Q: The target is a Xanthomonas phosphohydrolase, or possibly one domain of it: MKVAPQCQGHLTGKTCCMTDINPLRAKASYNAMLEVPTHSGQRVNLFDPDPSTIKIVDISTGLSNCCRFAGQLANFYSVAQHSIVVSRIVHPRLALYGLLHDATEAYMHHLGPAVFNLVGSLYRPIEDQLQGVIFRAYGLPPLSAEDMAHLKWADRLANAAEMRHFGIASGEPLSMGLDHVLDEPIIPLDPRPARISFTTRFAGLY

The starting design is a 76-residue minibinder: MSEELLKKAEKLAEELRKKYPDKEVEIFLYDAKTNKFIGLNGEELTPSELLKESELQIGYSGPKGQFIIRIVEKKQ

Computed backbone of the complex, before any changes:
């Protein structure tokens, strides 16, 4: 996206923006309102995200401070740790996709299912675009439909394993229950060790 | 196919047969070359088909590979 200019119409015979632009703010002004400032000092524009502003330190920091299950657990469990679990469940050729599959939450947080049902149609296109930019920043081409399905399968298994581990009643029918058996138990990490573990995993995959 | 993976799947399937004695317990092993889960009876399931399954499933993923176990009603 181009840097939006100030009003230039009055000098070239075009309309001046001060009197003619009521629903359309100057593009630069509106884009600044849609930027997320990050830990590393980047400004990520959610309207038109630039892959050059995506830094792994911002993703690891953001995700390690984001709670799973809306924080409705006796102990903290982060999106960063969940992402590590997914990266280990999915086939190794997809591991980096698994690690980064929730990376948008570092910038946009997580909408619980009830809120998502109310406003998800507005949220999803923004989230999908940012996810694509994050993947592109790390050289990951778009997934095929079946590889995306495999990733979703892995994410559901991680969720089922986490729910079982934390004793969360799913409310789902028995026929829809998915259990996952990991070789290693889930041991919840506080934010700092979760961030370190996420970064270590990223370094081994990228 | 890993012998260790299959032994783990069969052990878990045996435990599930005890838990669900009136149901059929089916093992599918993930084949990365085809991106499909291959049943011991030769049936194939794509990841998309797995996401659509309404049957009870238990998934496993480890260093030796991945499998699912599907639990269905026994046929008469």
């Amino acid at each position: 996206m181009k840097v939006a200019p100030q009003c230039q119409g009055h000098l070239t015979g075009k309309t001046c923006c001060m009197t003619d632009i009521n629903p359309l703010r100057a593009k630069a002004s509106y884009n600044a309102m849609l930027e997320v400032p990050t830990h590393s000092g980047q400004r990520v524009n959610l309207f038109d995200p630039d892959p050059s502003t995506i830094k792994i330190v911002d993703i690891s920091t953001g995700l390690s401070n984001c709670c799973r299950f809306a924080g409705q657990l006796a102990n903290f469990y982060s999106v960063a740790q969940h992402s590590i679990v997914v990266s280990r469940i999915v086939h190794p050729r997809l591991a980096l996709y698994g690690l980064l599959h929730d990376a948008t939450e570092a910038y946009m947080h997580h909408l619980g299912p009830a809120v998502f049902n109310l406003v998800g149609s507005l949220y999803r296109p923004i989230e999908d675009q940012l996810q694509g930019v994050i993947f592109r920043a790390y050289g990951l081409p778009p997934l095929s439909a079946e590889d995306m399905a495999h990733l979703k399968w892995a994410d559901r298994l991680a969720n089922a394993a986490e729910m079982r581990h934390f004793g969360i009643a799913s409310g789902e029918p028995l026929s829809m229950g998915l259990d996952h058996v990991l070789d290693e138990p889930i041991i919840p990490l506080d934010p700092r060790p979760a961030r370190i573990s996420f970064t270590t995993r990223f370094a081994g995959l990228y | 196919m890993s012998e260790e993976l299959l032994k783990k799947a069969e052990k878990l399937a045996e435990e599930l047969r005890k838990k669900y004695p009136d149901k059929e317990v089916e093992i599918f092993l993930y084949d990365a070359k085809t991106n499909k889960f291959i049943g011991l009876n030769g049936e194939e399931l794509t990841p998309s088909e797995l996401l659509k399954e309404s049957e009870l499933q238990i998934g496993y993923s480890g260093p030796k590979g991945q499998f699912i176990i599907r639990i269905v009603e026994k046929k008469q």

How does it sit?

A: Its strands and second helix lie against a largely helical patch. Binder F37, L50, L51, Q66 and I68 gather around target W153. Binder S61 and Q66 hydrogen-bond to the backbone of target I89, and binder S48 to target E146. Every structure and change in binding here is predicted, not measured.

Q: Does mutating the binder from Q to S at position 57 raise, lower or preserve predicted binding?

A: It lowers it. Binder Q57 sits in a loop without steady target contact, and the variant has no reliable pose, so contacts don't explain the loss.

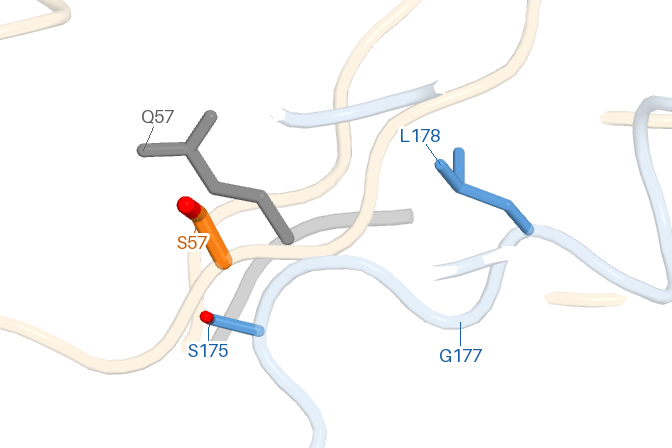
Q to S at position 57 near target S175, G177 and L178, with the old side chain gray, the new orange and target residues blue. Each close-up shows one of several predicted models, with close polar atoms joined by dashes; the text goes by what most predictions agree on, which may be fewer bonds.

Q: Is binding impaired by S to D at position 61?

A: Yes, predicted binding is impaired. Binder S61, on strand 4, rests against target I89 and bonds to its backbone. The variant cannot be placed confidently; perhaps aspartate fits poorly because it cannot donate a hydrogen bond as serine does.

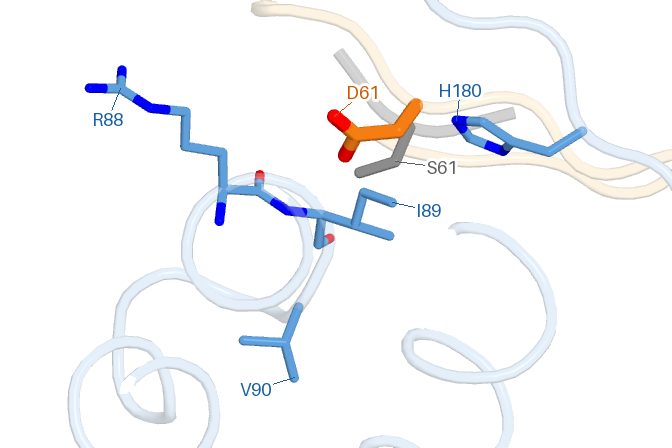
S to D at position 61, beside target R88, I89, V90 and H180.

Q: Do F to Y at position 37 and Y to L at position 60 make this a weaker binder?

A: Yes, far weaker in the prediction. Binder F37, on strand 2, lies against target W153, and binder Y60, on strand 4, against target V181. With a hydroxyl added to one and the ring removed from the other, no dependable pose emerges. Either mutation could be responsible.

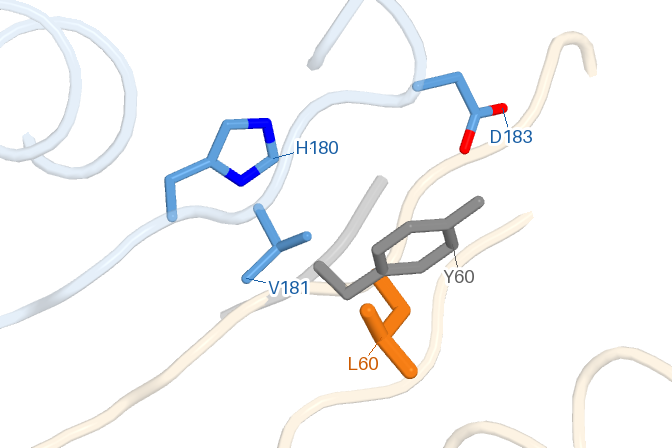
Y to L at position 60, overlaid on the earlier pose near target H180, V181 and D183.

Q: Is Q to H at position 57 predicted to strengthen or weaken binding?

A: It is predicted to weaken it. The glutamine has no steady contact to lose, and the histidine variant's placement is uncertain, leaving the cause unclear.

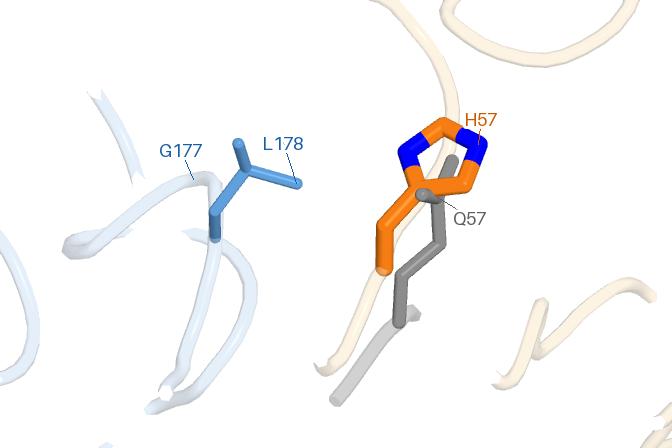
Q to H at position 57, near target G177 and L178.

Q: Before I order I to N at position 58 with G to K at position 62, do they hurt binding?

A: Yes, predicted binding suffers badly. Neither binder residue, I58 in a loop or G62 on strand 4, consistently touches the target, and the variant's pose is unresolved. Losing a hydrophobic side chain or a flexible glycine might disturb the binder's own shape.

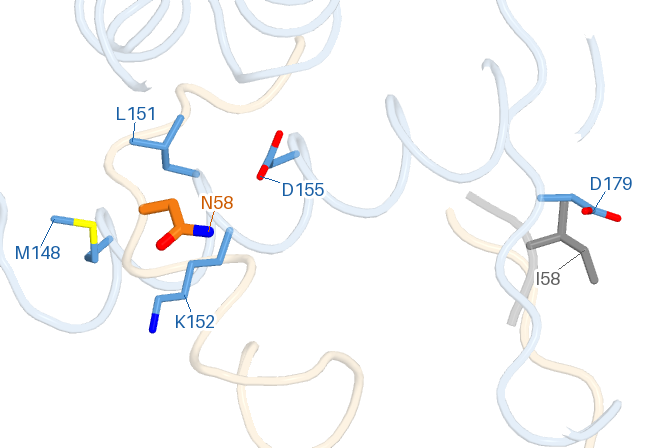
I to N at position 58, overlaid on the earlier pose with target M148, L151, K152, D155 and D179.

Q: Do T to S at position 46 and Y to P at position 60 raise, lower or preserve binding?

A: They lower predicted binding, so the starting design remains the running best. Binder loop residue T46 only grazes target E146, while binder Y60 meets target V181. No trustworthy pose results. Proline may distort the strand, but its effect isn't isolated.

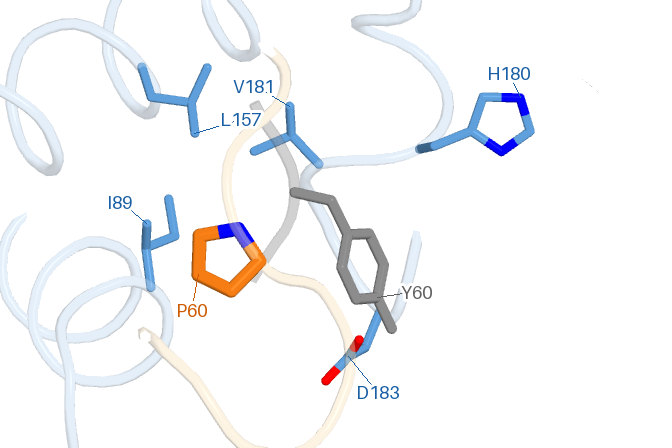
Y to P at position 60, near target I89, L157, V181 and D183.

Q: Is binding impaired by L to M at position 56 with Q to R at position 66?

A: Not at all; predicted binding is enhanced, and this becomes the running best. Binder L56 has no steady contact from its loop, whereas methionine brushes target L174, S175 and G177. On strand 5, binder R66 keeps glutamine's contacts with target I89 and W153, adding a bond to the V90 backbone and packing against H91. Arginine's reach and multiple donors plausibly suit those backbone carbonyls, though either mutation may contribute.

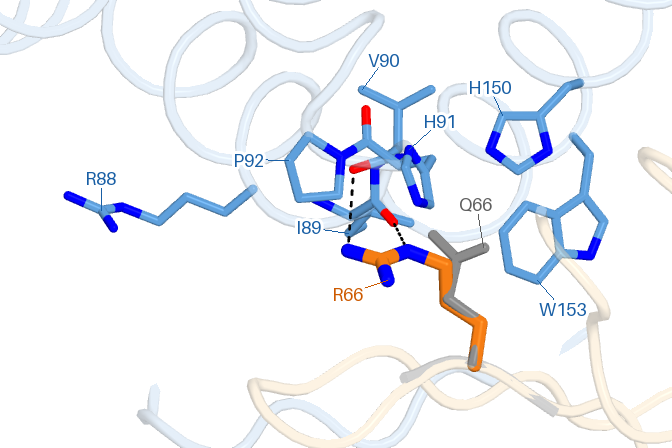
Q to R at position 66, beside target I89, V90, H91 and W153.

Q: Does I to M at position 68 make this a weaker binder?

A: No, predicted binding is about unchanged. Both hydrophobic side chains reach target W153 from strand 5. Elsewhere, gains and losses may cancel: binder Q57 gains a bond to target W153, for example, while binder R66 stops packing there. The running best keeps isoleucine.

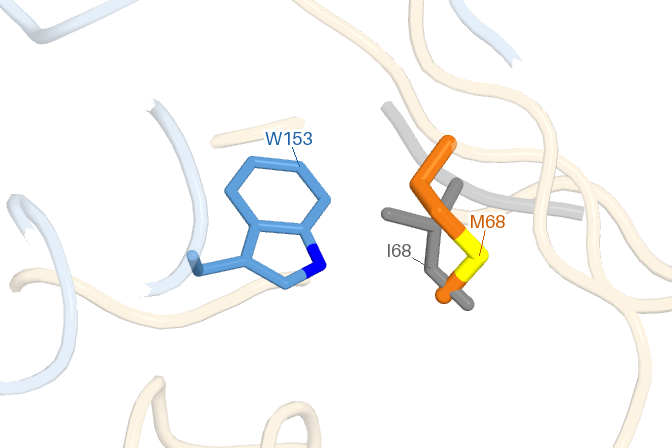
I to M at position 68, beside target W153.

Q: Are Y to V at position 60 and R to N at position 66 predicted to strengthen or weaken binding?

A: They are predicted to weaken it greatly. In the running best, binder Y60 touches and hydrogen-bonds to target D183; valine merely skims target L157 and V181. Binder N66 still reaches target I89 and W153 but loses V90 and H91, and binder S61 loses its bond to target I89. Shortening either side chain could account for the drop.

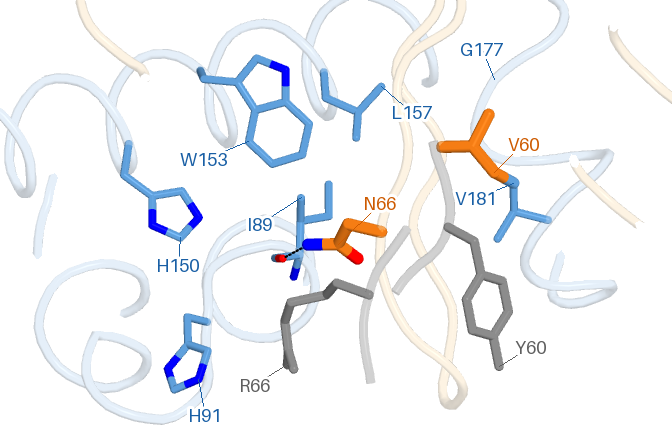
Y to V at position 60 and R to N at position 66, near target I89, W153, L157 and V181.

Q: Before I order G to L at position 59 with S to L at position 61, do they hurt binding?

A: Yes, predicted binding suffers severely. On strand 4, the backbone of binder G59 bonds to target D179, H180 and V181, while binder S61 bonds to target I89. The variant finds no convincing placement. Leucine may crowd this close approach at either position, and it removes serine's hydroxyl.

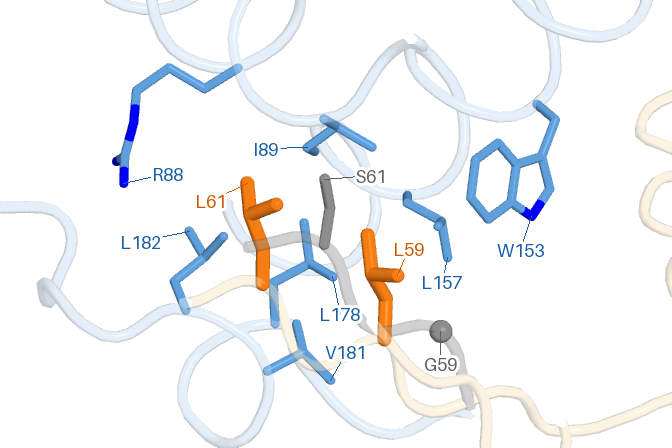
G to L at position 59 and S to L at position 61, near target I89, W153, L157 and V181.

Q: Does Q to P at position 57 raise, lower or preserve binding?

A: It raises predicted binding greatly, giving a new running best. Binder Q57 by now touches target L178 and pairs backbones with D179. With proline the pose shifts: binder P57 nestles against target R156, L157 and A160, its backbone bonding to R164. Binder L12, K19 and Y30 gain interactions with target M176, S175 and H150, respectively. Proline's rigid, nonpolar ring may shape the loop to this helix as serine and histidine cannot.

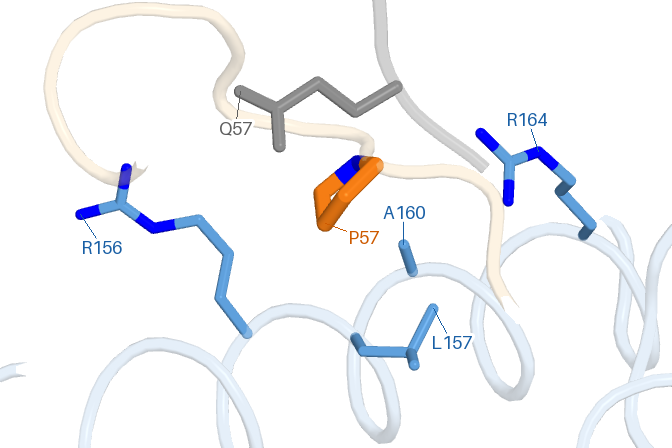
Q to P at position 57, with the old binder overlaid on the new pose beside target R156, L157, A160 and R164.

Q: Is binding impaired by E to L at position 55 with Y to N at position 60?

A: Yes, heavily, according to the prediction. Binder loop residue E55 forms a salt bridge with target R156, and binder Y60 lies against target L182 and D183, bonding to the latter. The new pose is uncertain, but losing the charge, the ring or both is a likely cause.

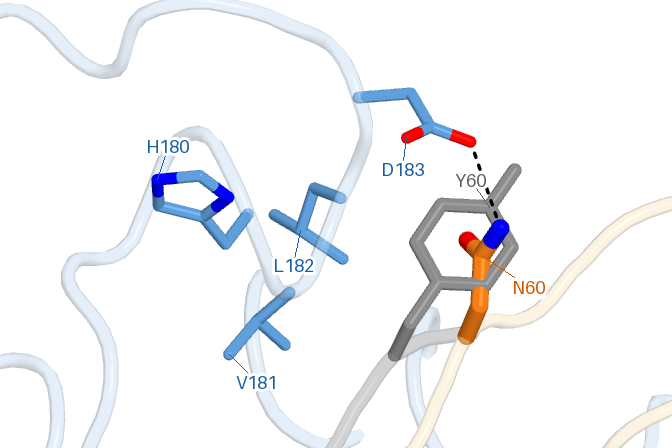
Y to N at position 60, near target H180, V181, L182 and D183.

Q: Does E to D at position 55 make this a weaker binder?

A: No, predicted binding is essentially unchanged. Aspartate keeps the salt bridge to target R156, suggesting that a shorter acid suffices, although binder L12 loses touch with target H180. The running best keeps glutamate.

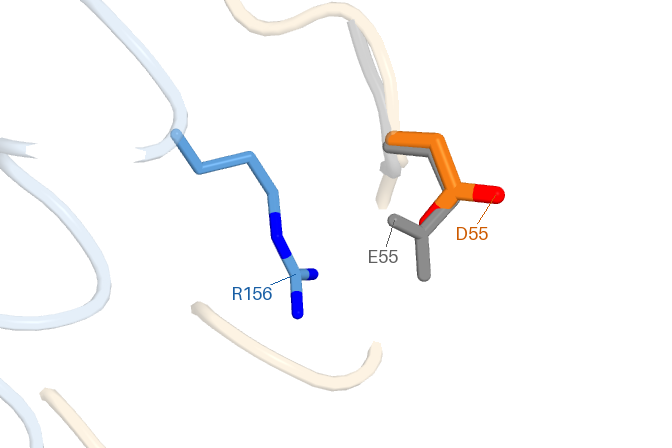
E to D at position 55, beside target R156.

Q: Is P to S at position 47 predicted to strengthen or weaken binding?

A: It is predicted to weaken it. On helix 2, serine retains proline's packing against target A149 and H150 and adds bonds to E146 and H150. However, binder Y30 and N35 both lose their bonds to target H150, so serine may disrupt a more useful network.

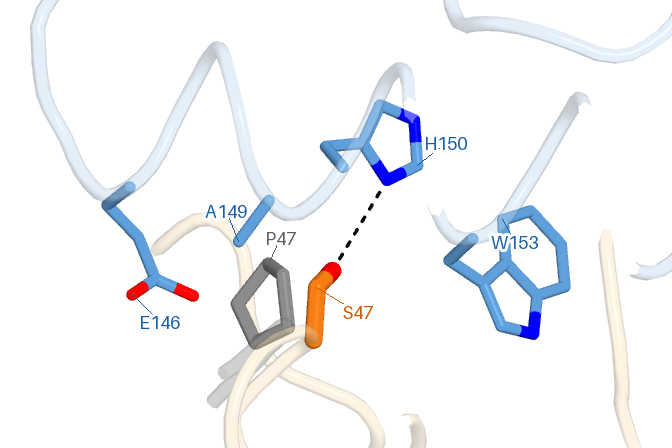
P to S at position 47, near target E146, A149 and H150.

Q: Before I order S to F at position 48, does it hurt binding?

A: Yes, predicted binding falls sharply. Binder S48, on helix 2, bonds to target E146 through both backbone and side chain. Phenylalanine yields no reliable pose, perhaps because this spot needs a small hydrogen-bond donor.

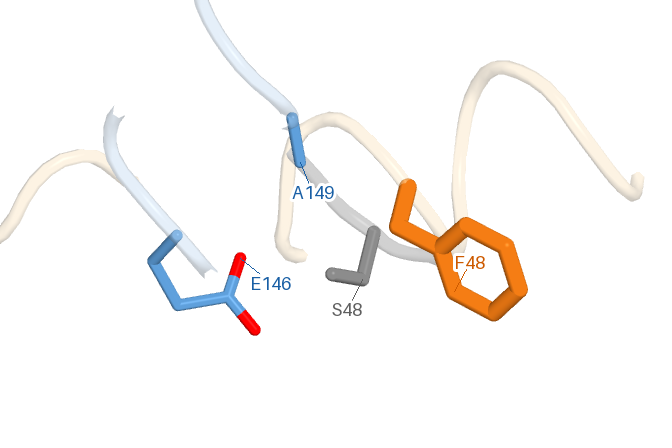
S to F at position 48, overlaid on the earlier pose near target E146 and A149.

Q: Do S to V at position 48 and L to Y at position 51 raise, lower or preserve binding?

A: They lower predicted binding greatly. Binder V48 touches target A149 but loses the bonds to E146. On the same helix, binder Y51 adds a bond to target R156 but gives up leucine's packing against A149 and W153. Binder Y30 and N35 also lose bonds. The two mutations' effects can't be separated.

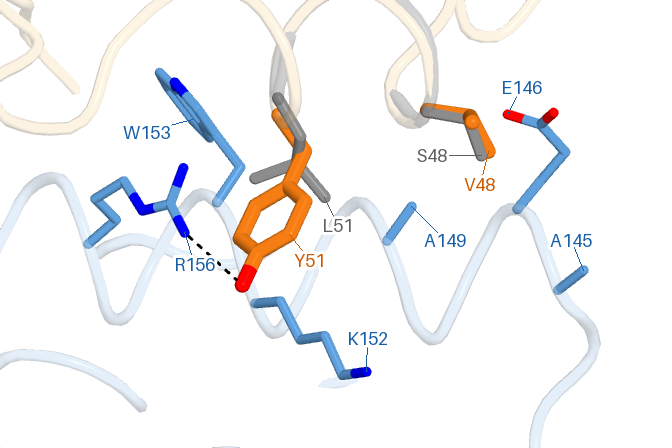
S to V at position 48 and L to Y at position 51, near target E146, A149, W153 and R156.

Q: Which design is best overall?

A: The one carrying L to M at position 56, Q to P at position 57 and Q to R at position 66. It is predicted to bind far better than the start, with a confidently modelled interface where binder M56 now lies against target A160, M163 and R164.

Its sequence is: MSEELLKKAEKLAEELRKKYPDKEVEIFLYDAKTNKFIGLNGEELTPSELLKESEMPIGYSGPKGRFIIRIVEKKQ

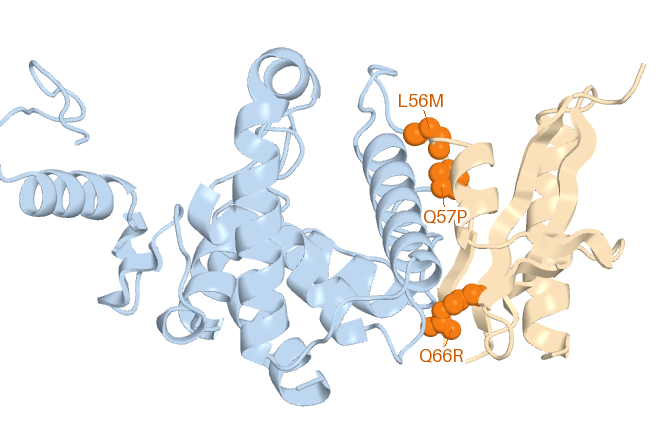
The final complex, with the target pale blue, the binder pale orange and side chains that differ from the start as orange spheres.

Q: What does this target want from a binder?

A: The predictions favor hydrophobic side chains at binder positions 37, 50, 51 and 68 around target W153, and prolines at 47 and 57 against the target's helical surface. The favored design pairs binder S48 with target E146, either acid at binder position 55 with target R156, and binder Y60 with target L182 and D183. Binder S61 and R66 supply hydrogen bonds to the target backbone around I89.

They disfavor replacing serine with a hydrophobic residue at 48 or aspartate at 61, and putting serine or histidine at 57. Replacing binder G59 or Y60 also looks risky, though that evidence comes only from paired mutations.